# Reading an antibody interface on Cro, mutation by mutation

A phenylalanine sits on a helix of the DNA-binding transcriptional regulator Cro, with leucine, isoleucine and several polar side chains nearby. This mixed surface is the target for an antibody Fv. Every structure and change in binding described here is predicted by computation, not measured.

Cro target: MKTQDAIDYFKTKAALAKAFTPPLTRGAITHWANDGHLPRGRAFELQLITKGKLKVDLSVYETEHPKTAA

Starting Fv: VH: EVQLVESGGGVVQPGRSLRLSCAASGFTFSSYYMHWVRQAPGKGLEWVAVINRDGSVTYYADSVKGRFTISRDNSKSTLYLQMNNLRAEDTAVYYCARDLRGPGYYDSDNPLTIGYWGQGTLVTVSS VL: QSVLTQPPSVSAAPGQKVTISCSGSSSNIGLFSVSWYQQLPGTAPKLLIYDNNKRPSGIPDRFSGSKSGTSATLGITGLQTGDEADYYCGTIDVSLNSPVFGGGTKLTVL

This is the structural model for those sequences.
């Protein structure tokens, strides 16, 4: 999930942060904006919250191989 | 010690309703996503529903959407499943389940993982 | 019919090693960590492995897990008759927007 797509859905960074329980900080959203995408767990959480209107984007993560035996 | 104790199972006719309860103890109930998982006799595990920490977000398997409602009362450390319009294919042992980590998945790339299971309560739907 | 495919059964003699496979896709195992559950006859499932290869406290190190691409493997060494159980893999599937389990594997210790 691209960070900008999540921000666009909720209209503001503040509204995006408040979509989570407990609400996230603006610093967390800024970190994701710098990365260009949400962490996989947060992307899935947002997919649940929005009932699938925002989706985990497989292409965003396809260059990141899953860590094994980590 | 984490404990999850389901109750409210029984034998009901098709089309009837039943409400399951799950009493939780040994952890801060309000900090965890909770699940219902069912297992038909002689069959595998089927995830049914999830609820977030404050109950504001719920999600359901397609097989139960519109008929089942997951809810929680954090003041009583209790999870519920309201099952309406029951069908023969809903016959199963129903497990209350807790997510492994709380608030674990919001800081990691590892999403929901079921960590703890109750003993289950049997629901039989037959004429 | 699960999106995660496991063999219906496996068997081995006491003291031997067995592996149980879990085959998924890019929408589940390819994205998210795998857990494994042991269900002894007549009991509730118990978490055996989480985060692909980690053991909860109290699970002996003869149980191991791994993941490669879109598949995961549970390994059990030094088999004991008490290991006879059903074993399920689990993960998240983004298309179903939910946790999912494999169909289960019955382990018989002969």
């Amino acid at each position: 999930m691209k960070t900008q797509d999540a921000i666009d859905y909720f209209k503001t960074k503040a509204a995006l942060a408040k979509a989570f329980t407990p609400p996230l900080t603006r610093g967390a959203i800024t970190h994701w904006a710098n990365d260009g995408h949400l962490p996989r767990g947060r992307a899935f959480e947002l997919q649940l919250i929005t009932k699938g209107k925002l989706k985990v984007d497989l292409s965003v993560y396809e260059t990141e191989h899953p860590k094994t035996a980590a | 010690e984490v404990q999850l104790v389901e109750s409210g199972g029984g034998v009901v006719q098709p089309g009837r309703s039943l409400r399951l309860s799950c009493a939780a103890s040994g952890f801060t109930f309000s900090s965890y996503y909770m699940h219902w998982v069912r297992q038909a006799p002689g069959k595998g595990l089927e995830w049914v529903a999830v609820i977030n920490r404050d109950g504001s977000v719920t999600y359901y398997a397609d097989s139960v959407k519109g008929r089942f409602t997951i809810s929680r009362d954090n003041s009583k450390s209790t999870l519920y499943l309201q099952m309406n319009n029951l069908r023969a294919e809903d016959t199963a042992v129903y497990y209350c389940a807790r997510d492994l980590r709380g608030p674990g998945y919001y800081d990691s790339d590892n999403p929901l993982t079921i960590g703890y299971w109750g003993q289950g309560t049997l629901v039989t739907v037959s004429s | 019919q699960s999106v995660l495919t496991q063999p219906p059964s496996v068997s081995a003699a006491p003291g031997q090693k067995v592996t149980i496979s879990c085959s998924g896709s890019s929408s589940n195992i390819g994205l998210f960590s795998v857990s494994w559950y042991q269900q002894l006859p007549g009991t509730a499932p118990k978490l055996l492995i989480y985060d692909n290869n980690k053991r909860p406290s109290g699970i002996p190190d003869r149980f191991s897990g791994s993941k490669s691409g879109t598949s995961a493997t549970l390994g059990i060494t030094g088999l004991q008759t008490g290991d006879e159980a059903d074993y399920y893999c689990g993960t998240i599937d983004v298309s179903l927007n939910s946790p999912v389990f494999g169909g289960g594997t019955k382990l018989t210790v002969l």

Numbering runs sequentially along each chain. Binder residues are labelled VH or VL, and the residues they contact belong to Cro. Each round is compared with the parent sequence, the best design up to that point.

At the start, VL CDR-L3 meets Cro F44 and Q47, while CDR-L1 lies against R40, L58 and Y61. VH CDR-H2 reaches T21, L48, I49 and K51, CDR-H1 hydrogen-bonds to E45, and CDR-H3 forms a salt bridge with R42.

## The VL loops

Round 1 pairs VH Y105F with VL L31P, and the takeaway is that predicted binding holds steady. Neither aromatic residue at VH 105, in CDR-H3, makes a lasting contact. In CDR-L1, proline still rests on Cro L58 but gives up leucine's contact with Y61 and its backbone hydrogen bond to R40. The contacts do not explain why these losses are tolerated.

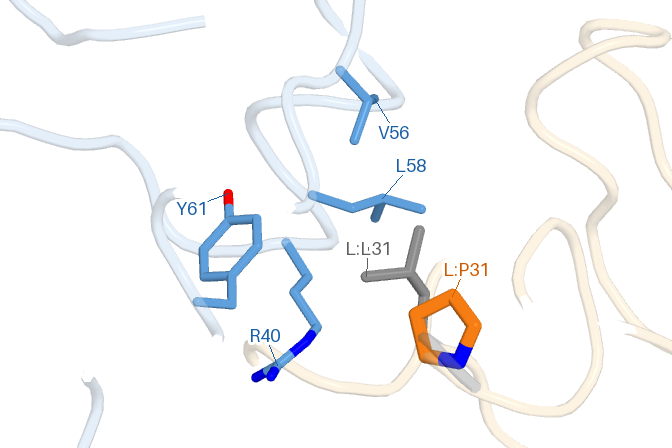
VL L31P near Cro R40, L58 and Y61, with the old side chain gray, the new one orange and target residues blue. The close-ups each come from a single predicted structure, whose polar contacts are dashed; some don't hold up in repeat predictions, and the text doesn't count them.

In round 2, the expectation is that VL N97W leaves binding unchanged. This CDR-L3 asparagine hydrogen-bonds to Cro Q47. Tryptophan loses the bond but spreads across Q47, K51 and G52, so the extra surface may offset the loss.

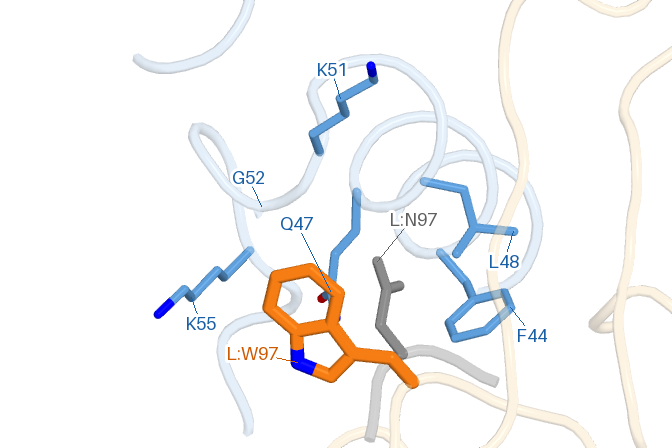
VL N97W beside Cro Q47, K51 and G52.

Introduced in round 3, VL G30L is a neutral change for modelled binding. Glycine in CDR-L1 only grazes Cro R40, and leucine does little more, brushing R40 and E62. Elsewhere, VH V50 settles against L48 without evident benefit.

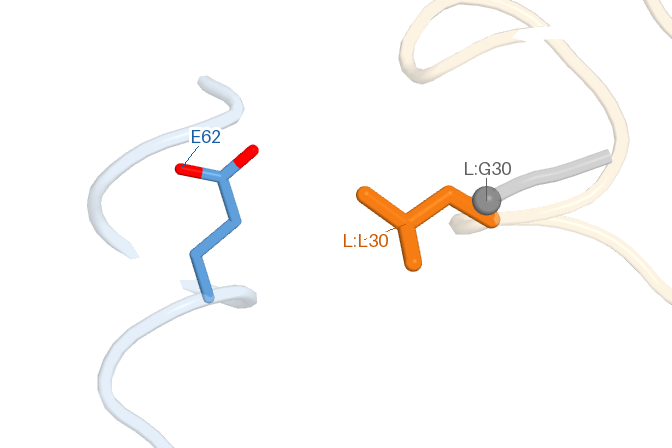
VL G30L near Cro E62.

Round 4 brings VL S26Y: computed binding stays level with the parent sequence. Where the CDR-L1 serine skims Cro L58, tyrosine lies against L58 and E62 and hydrogen-bonds to the E62 backbone. Such contacts at the rim may barely repay the cost of displacing water.

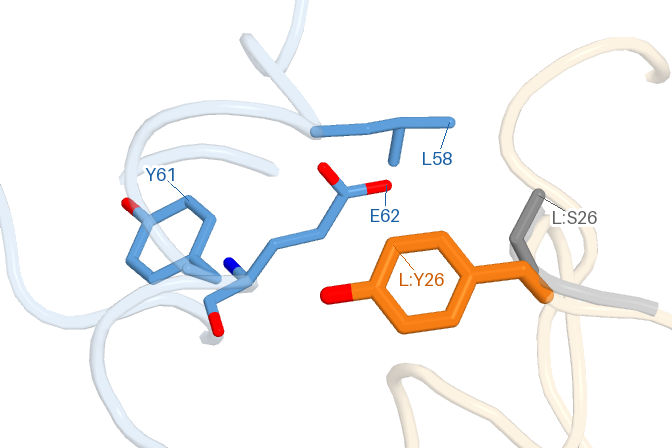
VL S26Y with Cro L58, Y61 and E62.

## Around Cro T21 and E45

For VH D54S in round 5, the takeaway is no real change in predicted binding. The CDR-H2 aspartate leans on Cro T21, while the shorter serine has no consistent partner. That contact appears to contribute little.

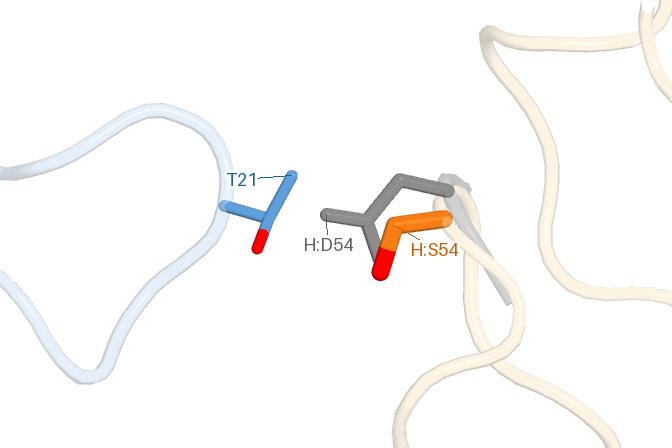
VH D54S next to Cro T21.

Round 6 combines VH Y33W and VL S27D, which are expected to leave binding as it is. In CDR-H1, tryptophan lacks tyrosine's hydroxyl and trades a hydrogen bond to Cro E45 for packing against the same residue. In CDR-L1, serine and aspartate alike scarcely reach L58.

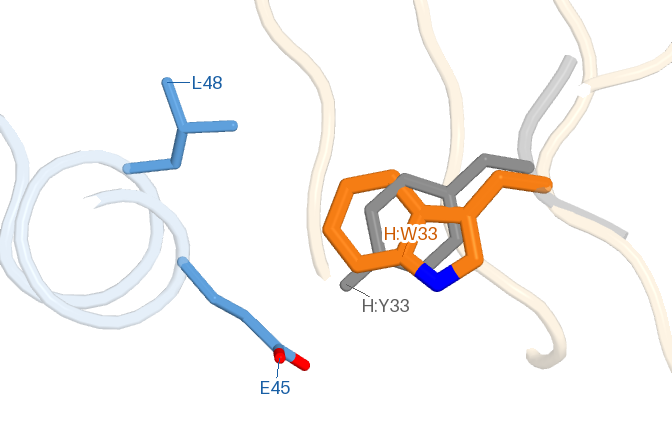
VH Y33W beside Cro E45 and L48.

## CDR-L3 and its surroundings

Placed in the binder in round 7, VL N97L is predicted to be neutral. Leucine cannot make asparagine's side-chain hydrogen bond to Cro Q47, but it nestles among F44, Q47 and L48, and VH S108 picks up P39. As with tryptophan, nonpolar contact seems to compensate for the missing bond.

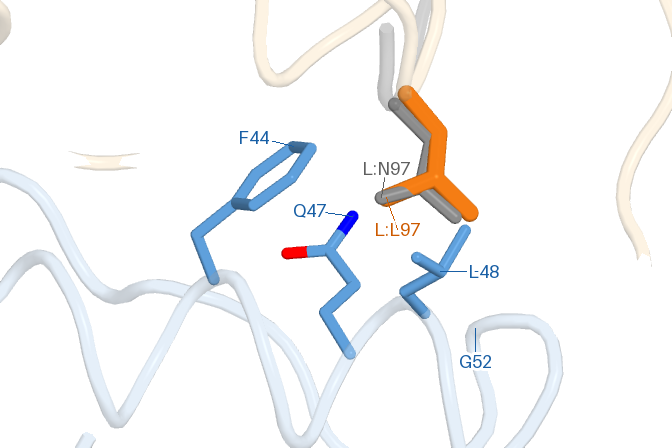
VL N97L among Cro F44, Q47 and L48.

Round 8 tries VL N53D: modelled binding matches that of the parent sequence, which is still the starting Fv. The CDR-L2 asparagine has only glancing contact with Cro's terminal A69 and A70. Aspartate loses even that, and its charge finds no steady partner.

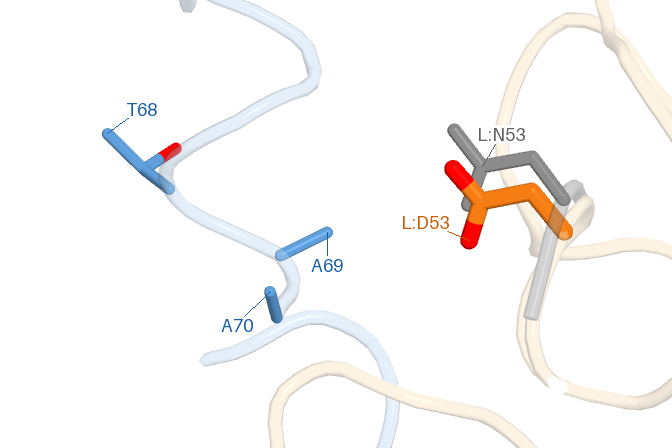
VL N53D near Cro T68, A69 and A70.

Here is the takeaway for VL N97T in round 9: predicted binding improves greatly. Threonine keeps asparagine's hydrogen bond and packing with Cro Q47 and adds contact with L48, while VH Y59 gains K51.

Threonine carries a hydroxyl and a methyl group on one carbon, a plausible match for a polar glutamine next to a nonpolar leucine. At VL 97, asparagine offers the bond without reaching L48, leucine reaches L48 without the bond, and tryptophan does neither. The mutation joins the parent sequence.

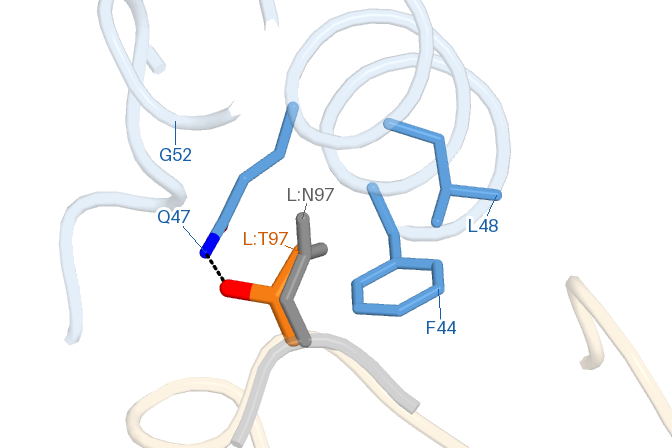
VL N97T with Cro F44, Q47 and L48.

In round 10, the prediction is that VL I92L leaves binding unchanged. Both isomers press against Cro F44 from CDR-L3, suggesting that the exact branching matters little. VH V57 slips off L48, and the mutation is not kept.

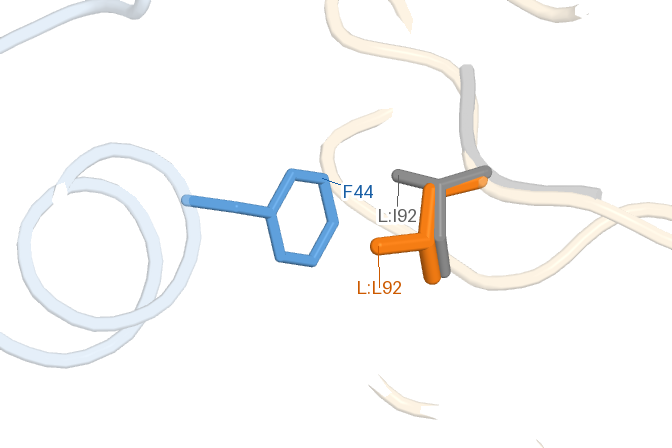
VL I92L against Cro F44.

Introduced in round 11, VL S98W is a major setback for computed binding and is discarded. Serine and tryptophan both make only marginal contact with Cro F44. Elsewhere, VH L112 gains F44 and VH V57 loses L48, a loss tolerated in the previous round. These contacts do not account for the drop, though the bulky ring might strain CDR-L3 or its fit against VH.

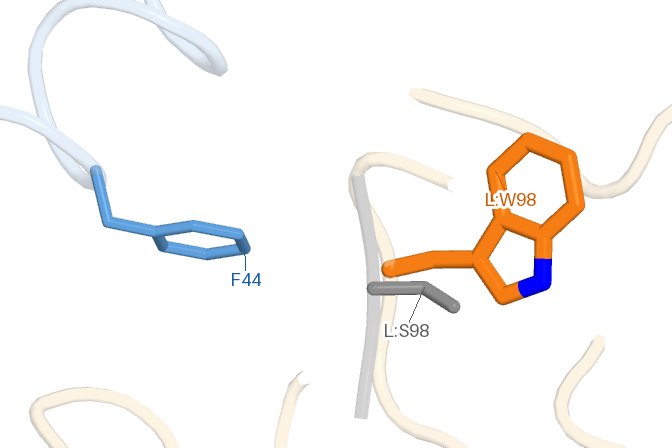
VL S98W near Cro F44.

Round 12 makes VL T97S: predicted binding deteriorates relative to the parent sequence. Serine retains the hydrogen bond to Cro Q47 but, lacking the methyl group, no longer fits snugly against Q47 and L48. This supports the idea that the position benefits from bonding and packing together. Threonine stays.

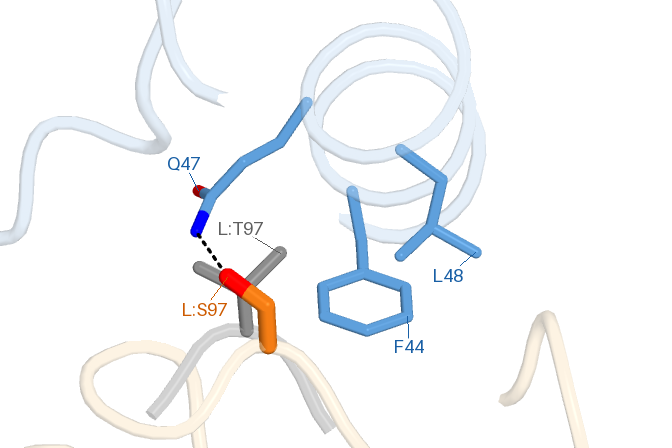
VL T97S beside Cro F44, Q47 and L48.

For VH S31A with VL V94N in round 13, the upshot is weaker modelled binding. VH 31, in CDR-H1, has no stable contact in either form. At VL 94, asparagine keeps the backbone hydrogen bond to Cro Q47 and adds bonds to Q47 and the V56 backbone, but loses valine's packing against V56. VL F32 now contacts V56.

The new bonds may not repay stripping water from an amide, although neither mutation is tested alone. Both are dropped.

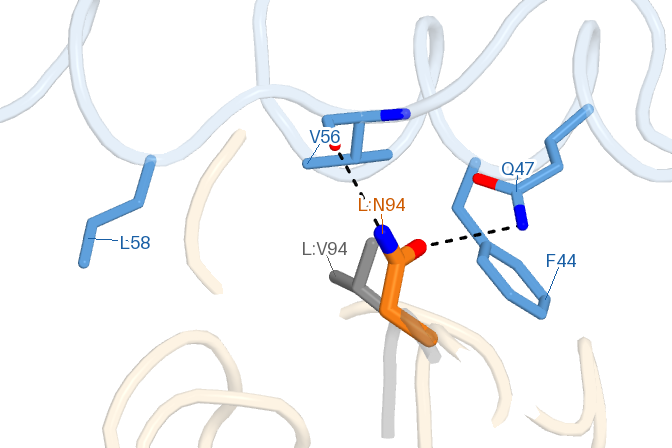
VL V94N with Cro Q47, V56 and L58.

## The Cro T21 loop and the R40 helix

In round 14, VH R53H is expected to strengthen binding. The CDR-H2 arginine, which bonds to the Cro T21 backbone in the starting model, only brushes T21 and P22 in the current parent. Histidine lies against T21 and P23 and hydrogen-bonds to T21 through both backbone and side chain. Its compact ring probably suits this proline-rich loop better than a long, flexible cation.

The whole Fv also shifts, so the effect may not be purely local. VH Y33 gains T21, and VH R101 forms a salt bridge with E45 while approaching the positively charged R42. VH V57 loses L48, and VL L31 loses Y61. Histidine is carried forward.

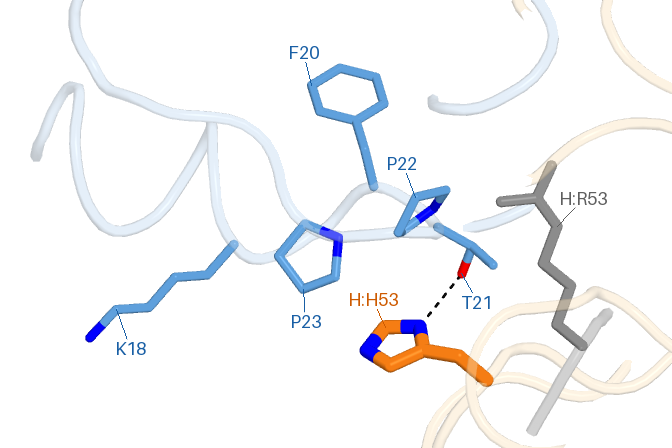
VH R53H beside Cro T21, P22 and P23.

Made together in round 15, VH R101N and VH D109M are an improvement for predicted binding. Both lie in CDR-H3. Asparagine has no persistent contact, so the salt bridge to Cro E45 disappears along with the close approach to R42. Methionine merely skims G41, whereas aspartate rests on R40, and VL T97 loses a contact with F44.

Relief of charge repulsion could explain a gain despite reduced contact, but the credit cannot be assigned to either mutation. Both enter the parent sequence.

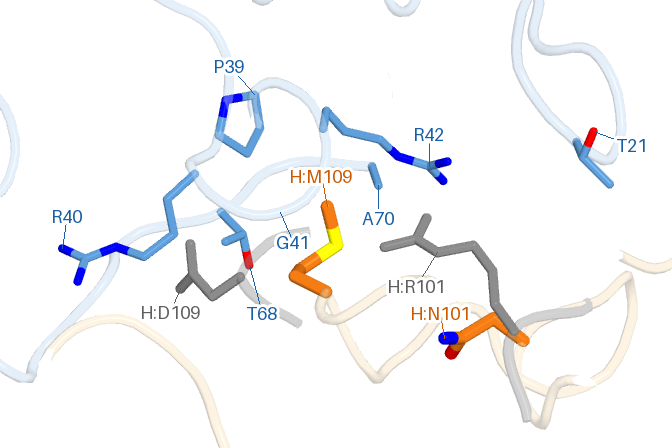
VH D109M and VH R101N near Cro R40, G41 and R42.

Round 16 pairs VL L31I with VL I92L: computed binding holds steady against the parent sequence. VL 31 keeps its backbone hydrogen bond to Cro R40 and its contact with L58, while VL 92 stays on F44. The swaps preserve size and hydrophobicity, and neither is adopted.

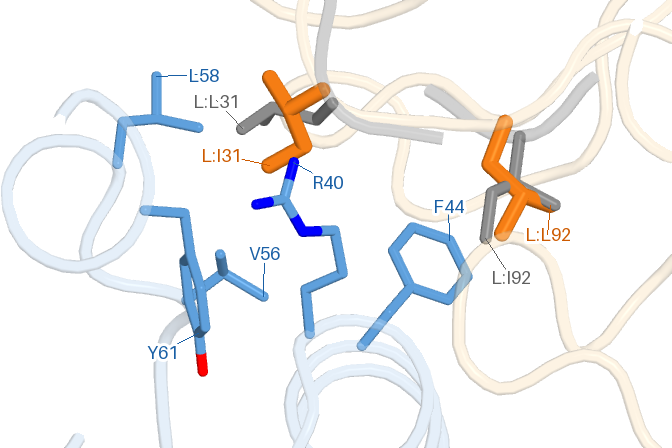
VL L31I and VL I92L with Cro R40, F44 and L58.

## The whole interface

The best design carries VL N97T together with VH R53H, R101N and D109M. It is predicted to bind far better than the starting Fv, and its interface is modelled with confidence.

Final Fv: VH: EVQLVESGGGVVQPGRSLRLSCAASGFTFSSYYMHWVRQAPGKGLEWVAVINHDGSVTYYADSVKGRFTISRDNSKSTLYLQMNNLRAEDTAVYYCARDLNGPGYYDSMNPLTIGYWGQGTLVTVSS VL: QSVLTQPPSVSAAPGQKVTISCSGSSSNIGLFSVSWYQQLPGTAPKLLIYDNNKRPSGIPDRFSGSKSGTSATLGITGLQTGDEADYYCGTIDVSLTSPVFGGGTKLTVL

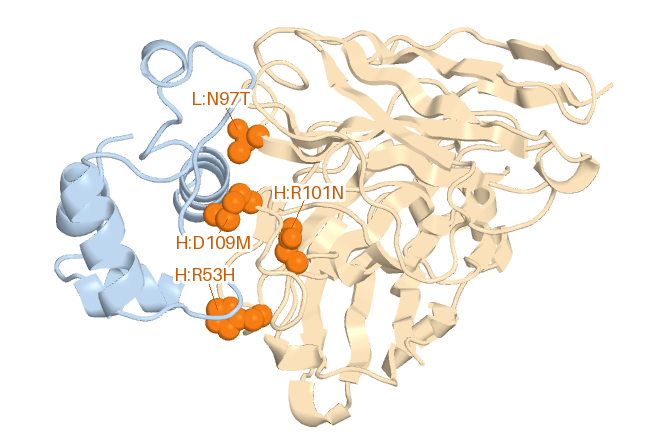
The final complex, with Cro pale blue, the Fv pale orange and side chains that differ from the start as orange spheres.

The predictions favor a binder that covers Cro's nonpolar helical face while satisfying the polar groups around it. Hydrophobic VL F32, VL I92 and VH L112 surround F44. VH V50, V57 and Y59 cover L48 and I49, and VL V94 rests on V56. VH Y33 hydrogen-bonds to E45, while the backbones of VL L31, VL V94 and VH T58 bond to R40, Q47 and K51, respectively.

The clearest preferences are threonine at VL 97, which bonds to Q47 while touching L48, and histidine at VH 53, which fits against the T21 loop. Uncharged residues at VH 101 and 109 are favored as a pair. The predictions argue against tryptophan's bulk at VL 98, against trimming VL 97 to serine and, less certainly, against a polar side chain at VL 94 or a positive charge close to Cro R42. Enlarging side chains along the CDR-L1 rim brings no predicted gain.